Side-chain edits in an antibody Fv against ribonuclease VapC

The starting design was an antibody Fv that had no reliably predicted position on its target, the ribonuclease VapC from Actinomycetota. All structures and binding effects described here were computed, and experiments might show something different.

Target sequence: MRLLVDTSVLIKWFHDAGESELAEARAIRDAHVRSELDAHVLDLAIYEVGNVLVRALKWTARDVGDQLDDLLEIVGPPLVMSKAWLREAAVLAERHALSFYDASWAATAAALRIPLVSADRRLLAAGLAETPSAVVDQLNLKIQ

Starting design: VH: QITLKESGPTLVKPTQTLTLTCTVSGFSVKQMPLHWIRQPPGKALEWLGVIWIKGNKDYNAAFMSRLTITKDNSKNQVVLTMNNMDPVDTATYYCARNGLRIAELAYWGQGTLVTVSS VL: DIQMTQSPSSLSASVGDRVTITCKASQDVSNALAWYQQKPGKAPKLLIYDADSLHTGVPDRFSGSGYGTDFTFTISSLQPEDIATYFCQQSEVLPPTFGQGTKLEIK

The predicted pose of the binder on its target:
Amino acid sequence: MRLLVDTSVLIKWFHDAGESELAEARAIRDAHVRSELDAHVLDLAIYEVGNVLVRALKWTARDVGDQLDDLLEIVGPPLVMSKAWLREAAVLAERHALSFYDASWAATAAALRIPLVSADRRLLAAGLAETPSAVVDQLNLKIQ
Amino acid sequence: QITLKESGPTLVKPTQTLTLTCTVSGFSVKQMPLHWIRQPPGKALEWLGVIWIKGNKDYNAAFMSRLTITKDNSKNQVVLTMNNMDPVDTATYYCARNGLRIAELAYWGQGTLVTVSS
Amino acid sequence: DIQMTQSPSSLSASVGDRVTITCKASQDVSNALAWYQQKPGKAPKLLIYDADSLHTGVPDRFSGSGYGTDFTFTISSLQPEDIATYFCQQSEVLPPTFGQGTKLEIK
Repeated sequence: MRLLVDTSVLIKWFHDAGESELAEARAIRDAHVRSELDAHVLDLAIYEVGNVLVRALKWTARDVGDQLDDLLEIVGPPLVMSKAWLREAAVLAERHALSFYDASWAATAAALRIPLVSADRRLLAAGLAETPSAVVDQLNLKIQ
Repeated sequence: QITLKESGPTLVKPTQTLTLTCTVSGFSVKQMPLHWIRQPPGKALEWLGVIWIKGNKDYNAAFMSRLTITKDNSKNQVVLTMNNMDPVDTATYYCARNGLRIAELAYWGQGTLVTVSS
Repeated sequence: DIQMTQSPSSLSASVGDRVTITCKASQDVSNALAWYQQKPGKAPKLLIYDADSLHTGVPDRFSGSGYGTDFTFTISSLQPEDIATYFCQQSEVLPPTFGQGTKLEIK
């Protein structure tokens, strides 16, 4: 089972801000680590995680670098969008009134024909993503 | 469920020091920064400062000479201390937290009105 | 400090009306602009972040737009529960600063 995991879910793998679906997001990470599913990310995730650490949390440069290294160790090489995927992202952004960043996640999932897992309200409302809870239920993943 | 609650005195005399405590639950002050904001009656909100997860701080320059923000990770509390209170400092004082992926203040305490008068 | 100027300072509208409030920053804040709702005796509630992004649990009738210095907040169809004061806030530069507020009443 292949999944695209966006930044809203990915952040929950390594940071506890007390927000919902933490356990569900971590069940997906753990299933990926056990090779029970194959989680993918866009290279965009690296920039978005970095920005959260820098702007929202004000981490030092060293700590930011160390966290990004750990993330890449878990997920492996991130996906890079082709020209065709970027063009489709623009179409989805216009159609669904999404940011280009959110639409890039949706366009990538559509191009690969795999589910997008997200906690982002706009992606979910557009029907372009599944919640972590829905994925855990659908795949019968164990929550710790 | 994320909650913040301000506690401390509601009446302070001019020149005295105000100490307010923000107690949080549903998250740890080790994991998220915490802000202090005040609102004088009928006036705009004024940002006072923030304490970051590593304990470093940023203060509003207008208040920094008399403002101290500290935290106690074991008690899950952040403390505001403001020296030399004046009647113009009468306001509702809030602690607040940003959302994880946004800089804007998504979570607020209920606030506590502090009156400064003789 | 960046000054945030809201317009109008107060307004009265009927249920179902489209309501528009503007906010002007004294210098460029890119998209780092939020909108809050505050009811009497209550803390502010975040409605819009990043100028145009709806916060979790906020009804679709609320929206925001703008970039740089000029920002707009809209209620597409005013509801009775929307009686409140609305504030903008920039978060691009410390200290974050708030508009003076717009008091919204229903006729």

Binder residues carry the prefix H: for the heavy chain or L: for the light chain, and residues without a prefix belong to the target. Numbering runs sequentially along each chain and follows no antibody scheme. Each design was made from the baseline, the best design up to that point, and compared with it.

The first design changed H:phenylalanine 27 to tyrosine in CDR-H1, and it ranked lower. The edit added a hydroxyl to an aromatic ring, but neither version could be placed on the target with confidence, so no contacts explained the drop. The starting design remained the baseline.

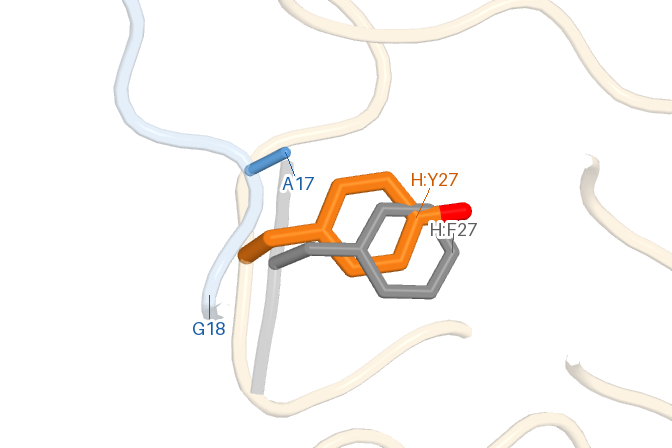
H:phenylalanine 27 to tyrosine near Ala17 and Gly18, with the old side chain in gray, the new one in orange and target residues in blue. Throughout, dashed lines are the polar contacts of just the one model drawn; some don't hold up in repeat predictions, and the text doesn't count them.

Changing H:arginine 101 to methionine in CDR-H3 was predicted to be helpful. The Fv now took a defined position, with H:Met101 resting against Thr7, Ile11 and Val52 on the target's helices. This largely nonpolar patch probably suited a flexible, uncharged side chain better than arginine, whose charge is costly to bury. This design became the baseline.

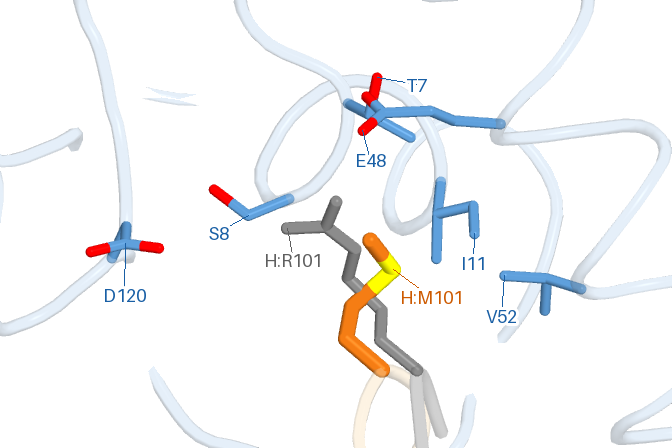
H:arginine 101 to methionine, shown with Thr7, Ser8, Ile11, Glu48, Val52 and Asp120.

A design with H:arginine 97 to serine, also in CDR-H3, ranked far lower. H:Arg97 had formed a salt bridge with Glu19 and a hydrogen bond to the backbone of Ala17, and with serine the complex was no longer well defined. Serine is uncharged and was probably too short to reach these partners. The value of an arginine thus seemed to depend on what it faced, and this one was kept.

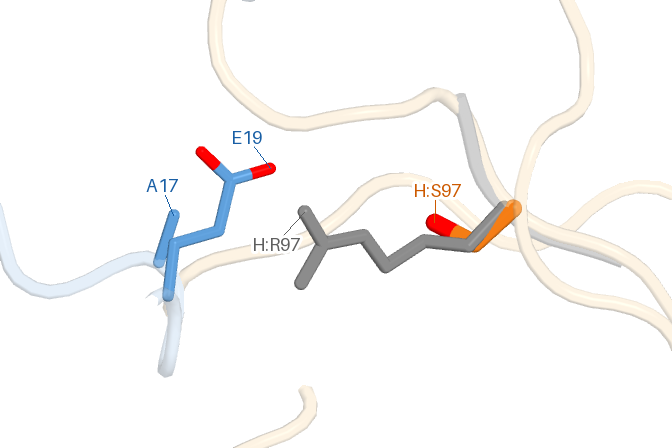
H:arginine 97 to serine, laid onto the baseline's pose beside Ala17 and Glu19.

In CDR-L2, the edit of L:serine 53 to tryptophan was predicted to be very harmful. The serine had only grazed Arg122, while the tryptophan design had no dependable placement at all. A light contact need not mean spare room, and the large indole may have crowded this part of the interface. The serine stayed.

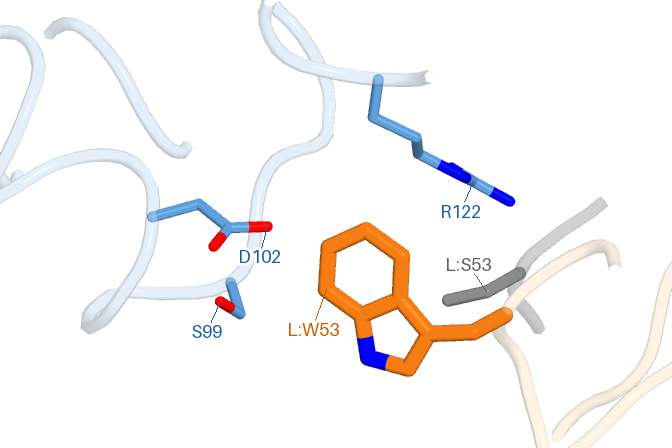
L:serine 53 to tryptophan, shown with Ser99, Asp102 and Arg122.

The next design combined H:glutamine 31 to asparagine in CDR-H1 with H:alanine 103 to methionine in CDR-H3, and it ranked far higher. H:Gln31 had lain against His15 and Asp16, hydrogen bonding to His15 through both backbone and side chain. The shorter H:Asn31 kept the backbone bond and made a hydrogen bond to the backbone of Asp16. H:Ala103 had made no consistent contact, whereas H:Met103 reached Arg55 and Ala56.

Elsewhere, L:Ser53 gained a hydrogen bond to Arg122 and the backbone of L:Val58 gained one to Arg121, while H:Lys54 lost its salt bridge with Asp63. Better polar geometry, added nonpolar packing or both could have accounted for the rise, since neither edit was tried alone. Both were carried into the new baseline.

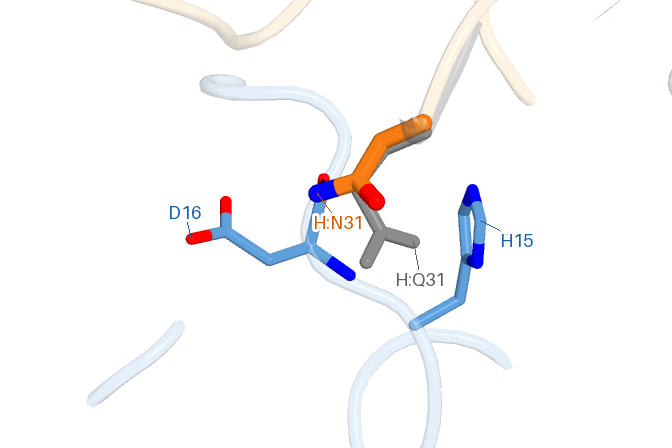
H:glutamine 31 to asparagine, shown with His15 and Asp16.

Editing L:histidine 55 to glutamate in CDR-L2 gave a design that ranked far lower. Both residues only brushed Arg121, so the new negative charge earned no salt bridge there. Farther away, H:Leu100 lost its packing with His15 and Leu57 and traded its backbone hydrogen bond to Glu19 for simple contact. That disturbance may have outweighed the return of the bridge between H:Lys54 and Asp63, although the local contacts did not explain it. The edit was dropped.

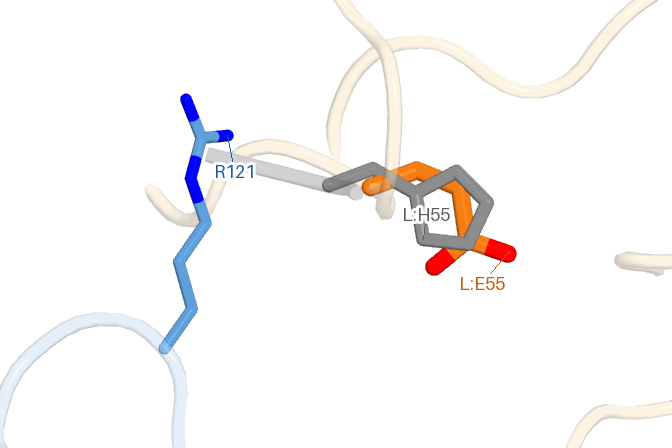
L:histidine 55 to glutamate, shown with Arg121.

The change of H:tyrosine 107 to aspartate in CDR-H3 was predicted to be strongly harmful. The tyrosine had hydrogen bonded to Glu19, and with aspartate the Fv found no clear position. Aspartate lacks tyrosine's reach and its donor hydroxyl, and its charge probably repelled the glutamate. The baseline stood.

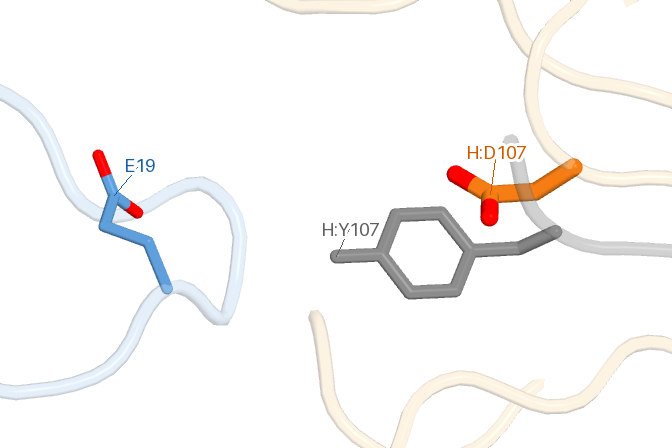
H:tyrosine 107 to aspartate, shown with Glu19.

In CDR-H2, H:tryptophan 52 to aspartate ranked far lower. The indole had lain against Leu57 and Lys58 in a target loop, and after the edit the docking became uncertain. An acid might seem a natural partner for a lysine, but any attraction apparently failed to make up for the lost packing surface. Tryptophan was retained.

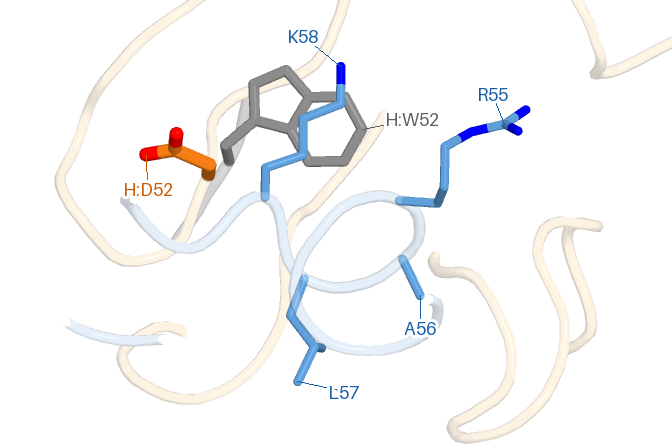
H:tryptophan 52 to aspartate, shown with Arg55, Ala56, Leu57 and Lys58.

Another design changed H:leucine 100 to histidine in CDR-H3 and was predicted to be very harmful. The leucine had nestled among Ile11, His15, Ala17 and Leu57, with its backbone hydrogen bonded to Glu19. Histidine kept the contact with Ile11 but otherwise leaned on Lys12 and Glu19 and hydrogen bonded to the backbone of Ser8. H:Ile2 also lost touch with Gly18, while H:Lys54 regained Asp63. The new polar contacts seemed a poor exchange for a nonpolar side chain linking two target loops, and leucine stayed.

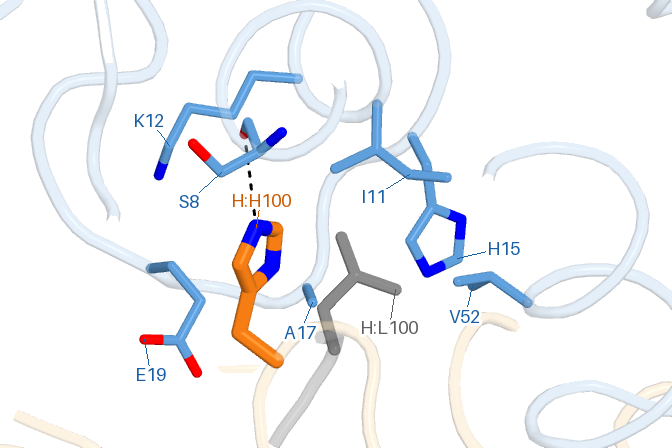
H:leucine 100 to histidine, shown with Ser8, Ile11, Lys12, His15, Ala17, Glu19 and Val52.

With H:isoleucine 53 to tryptophan in CDR-H2, the design ranked far lower. The isoleucine had sat against Trp59, whereas the variant could not be placed reliably. Both side chains are hydrophobic, so size or shape was the likelier problem. The baseline was unchanged.

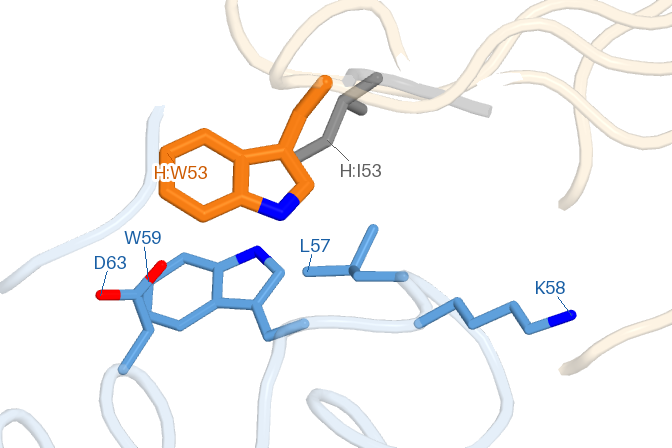
H:isoleucine 53 to tryptophan, shown with Leu57, Lys58, Trp59 and Asp63.

The edit of H:tryptophan 52 to glutamine was predicted to be strongly harmful. As with aspartate, removing the ring that covered Leu57 and Lys58 left the complex poorly defined. Because glutamine is neutral, negative charge could not explain both results, and loss of the broad aromatic surface was the simpler reading. H:Trp52 was again kept.

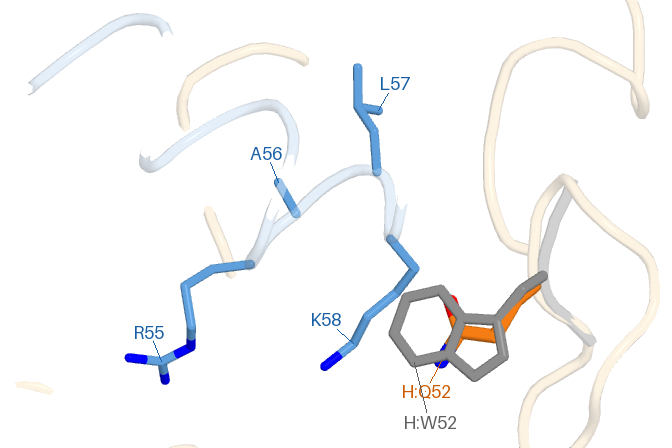
H:tryptophan 52 to glutamine, shown with Arg55, Ala56, Leu57 and Lys58.

In CDR-H1, a design carrying H:methionine 32 to phenylalanine ranked far lower. Methionine had touched both Ala17 and Leu57, and the phenylalanine version had no settled position. A flexible chain could presumably fit between these loop residues where a rigid ring could not. The edit was set aside.

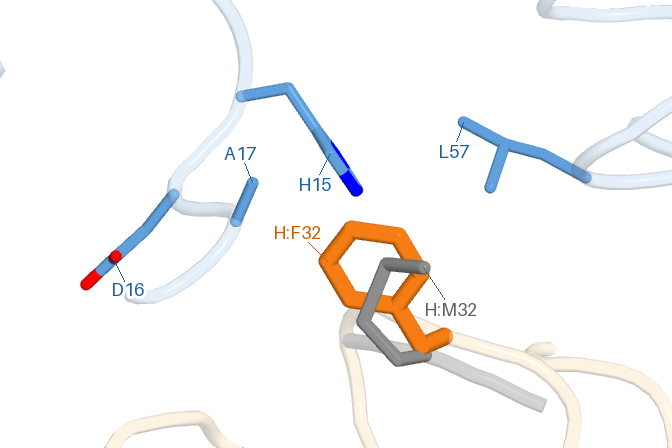
H:methionine 32 to phenylalanine, shown with His15, Asp16, Ala17 and Leu57.

Changing H:asparagine 98 to leucine in CDR-H3 was predicted to be helpful. Asparagine had hardly reached Ala56, but leucine packed against it. H:Pro33 also gained contact with Leu57, and the backbone of L:Ser91 formed a hydrogen bond to Arg55. A nonpolar side chain of similar size probably matched the alanine's methyl group better than an amide had. This design became the baseline.

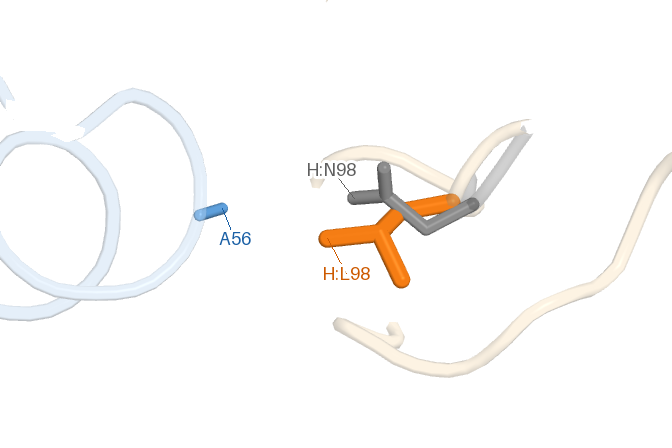
H:asparagine 98 to leucine, shown with Ala56.

At the same position, H:leucine 98 to glycine ranked far lower. The side chain that had met Ala56 was gone, and the Fv's placement became doubtful. Since asparagine had supported a defined complex with little contact, glycine may also have left a cavity or made the loop too flexible. Leucine was carried forward.

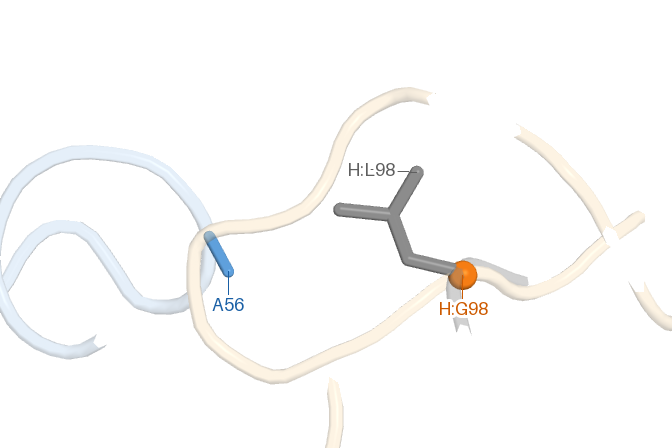
H:leucine 98 to glycine, laid onto the baseline's pose beside Ala56.

Back in CDR-L2, L:serine 53 to glycine was predicted to be harmless, ranking about level with the baseline. Serine had packed against Arg122 and hydrogen bonded to it. Glycine only skimmed that residue, but L:Asp52 gained a salt bridge with it, which may have compensated. H:Ile53 also shifted from Trp59 to Leu57, and L:Ser91 lost its bond to Arg55. Taken with the tryptophan result, this suggested that smallness mattered more here than the hydroxyl. With no gain, the baseline kept serine.

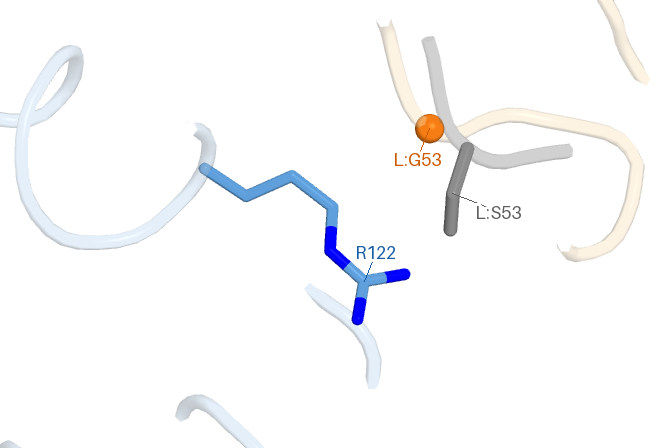
L:serine 53 to glycine, shown with Arg122.

A design with H:aspartate 58 to glutamate in CDR-H2 ranked about the same as the baseline. Either acid formed a salt bridge with Lys58, whose flexible side chain probably accommodated the extra length. The backbone bond from L:Ser91 to Arg55 was lost, again without evident cost. Aspartate was retained.

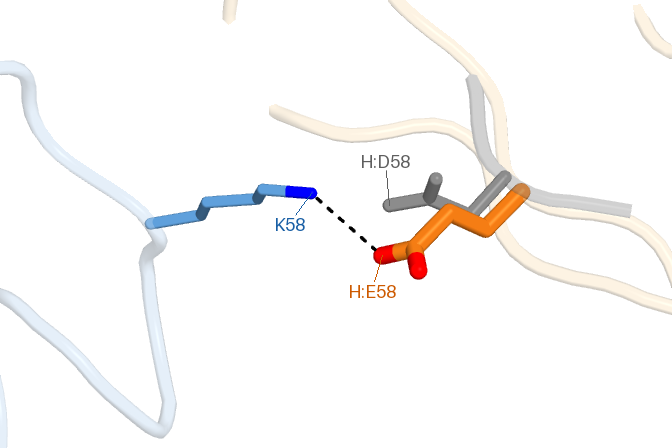
H:aspartate 58 to glutamate, shown with Lys58.

The best design overall carried H:arginine 101 to methionine, H:glutamine 31 to asparagine, H:alanine 103 to methionine and H:asparagine 98 to leucine. It ranked far higher than the starting design, and its interface was predicted with confidence.

Final design: VH: QITLKESGPTLVKPTQTLTLTCTVSGFSVKNMPLHWIRQPPGKALEWLGVIWIKGNKDYNAAFMSRLTITKDNSKNQVVLTMNNMDPVDTATYYCARLGLMIMELAYWGQGTLVTVSS VL: DIQMTQSPSSLSASVGDRVTITCKASQDVSNALAWYQQKPGKAPKLLIYDADSLHTGVPDRFSGSGYGTDFTFTISSLQPEDIATYFCQQSEVLPPTFGQGTKLEIK

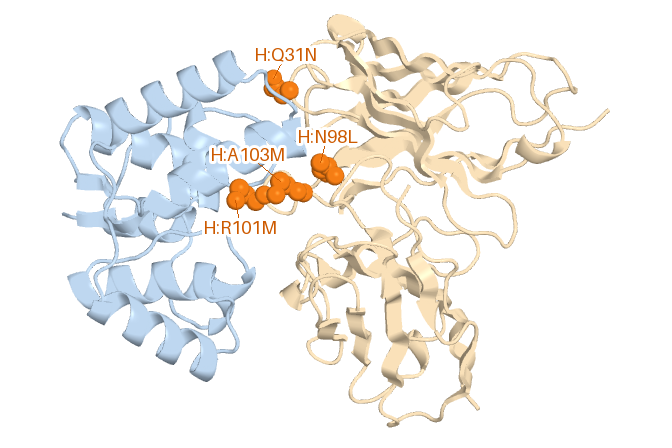
The whole final complex, with the target in pale blue, the binder in pale orange and the side chains that differ from the start as orange spheres.

Against this target, the predictions favored a nonpolar CDR-H3 surface over the helical patch around Ile11, Val52 and Ala56, supplied by H:Leu98, H:Leu100, H:Met101 and H:Met103, though the last was only tested together with H:Asn31. Around the loop from Leu57 to Trp59, they favored particular shapes: flexible H:Met32, broad and aromatic H:Trp52, and compact H:Ile53. The loop from His15 to Glu19 was best met by polar partners, with H:Asn31 bonding to His15 and Asp16, and both the positive H:Arg97 and the hydrogen bond donor H:Tyr107 engaging Glu19.

Complementary charges completed the modelled interface. Either acid served at H:58 opposite Lys58, while L:Asp50, L:Asp60 and L:Glu92, which were never edited, paired with Arg122, Arg121 and Arg55, respectively. H:Lys54 paired with Asp63 in the final model, but that bridge came and went without tracking the ranking.

The predictions disfavored bulky rings at H:32, H:53 and L:53, the polar replacements tried at H:52 and H:100, arginine at H:101, acids at H:107 and L:55, and very small residues at H:97 and H:98. Overall, they favored nonpolar side chains sized to fit the helical patch, with the polar partners of Glu19 left in place.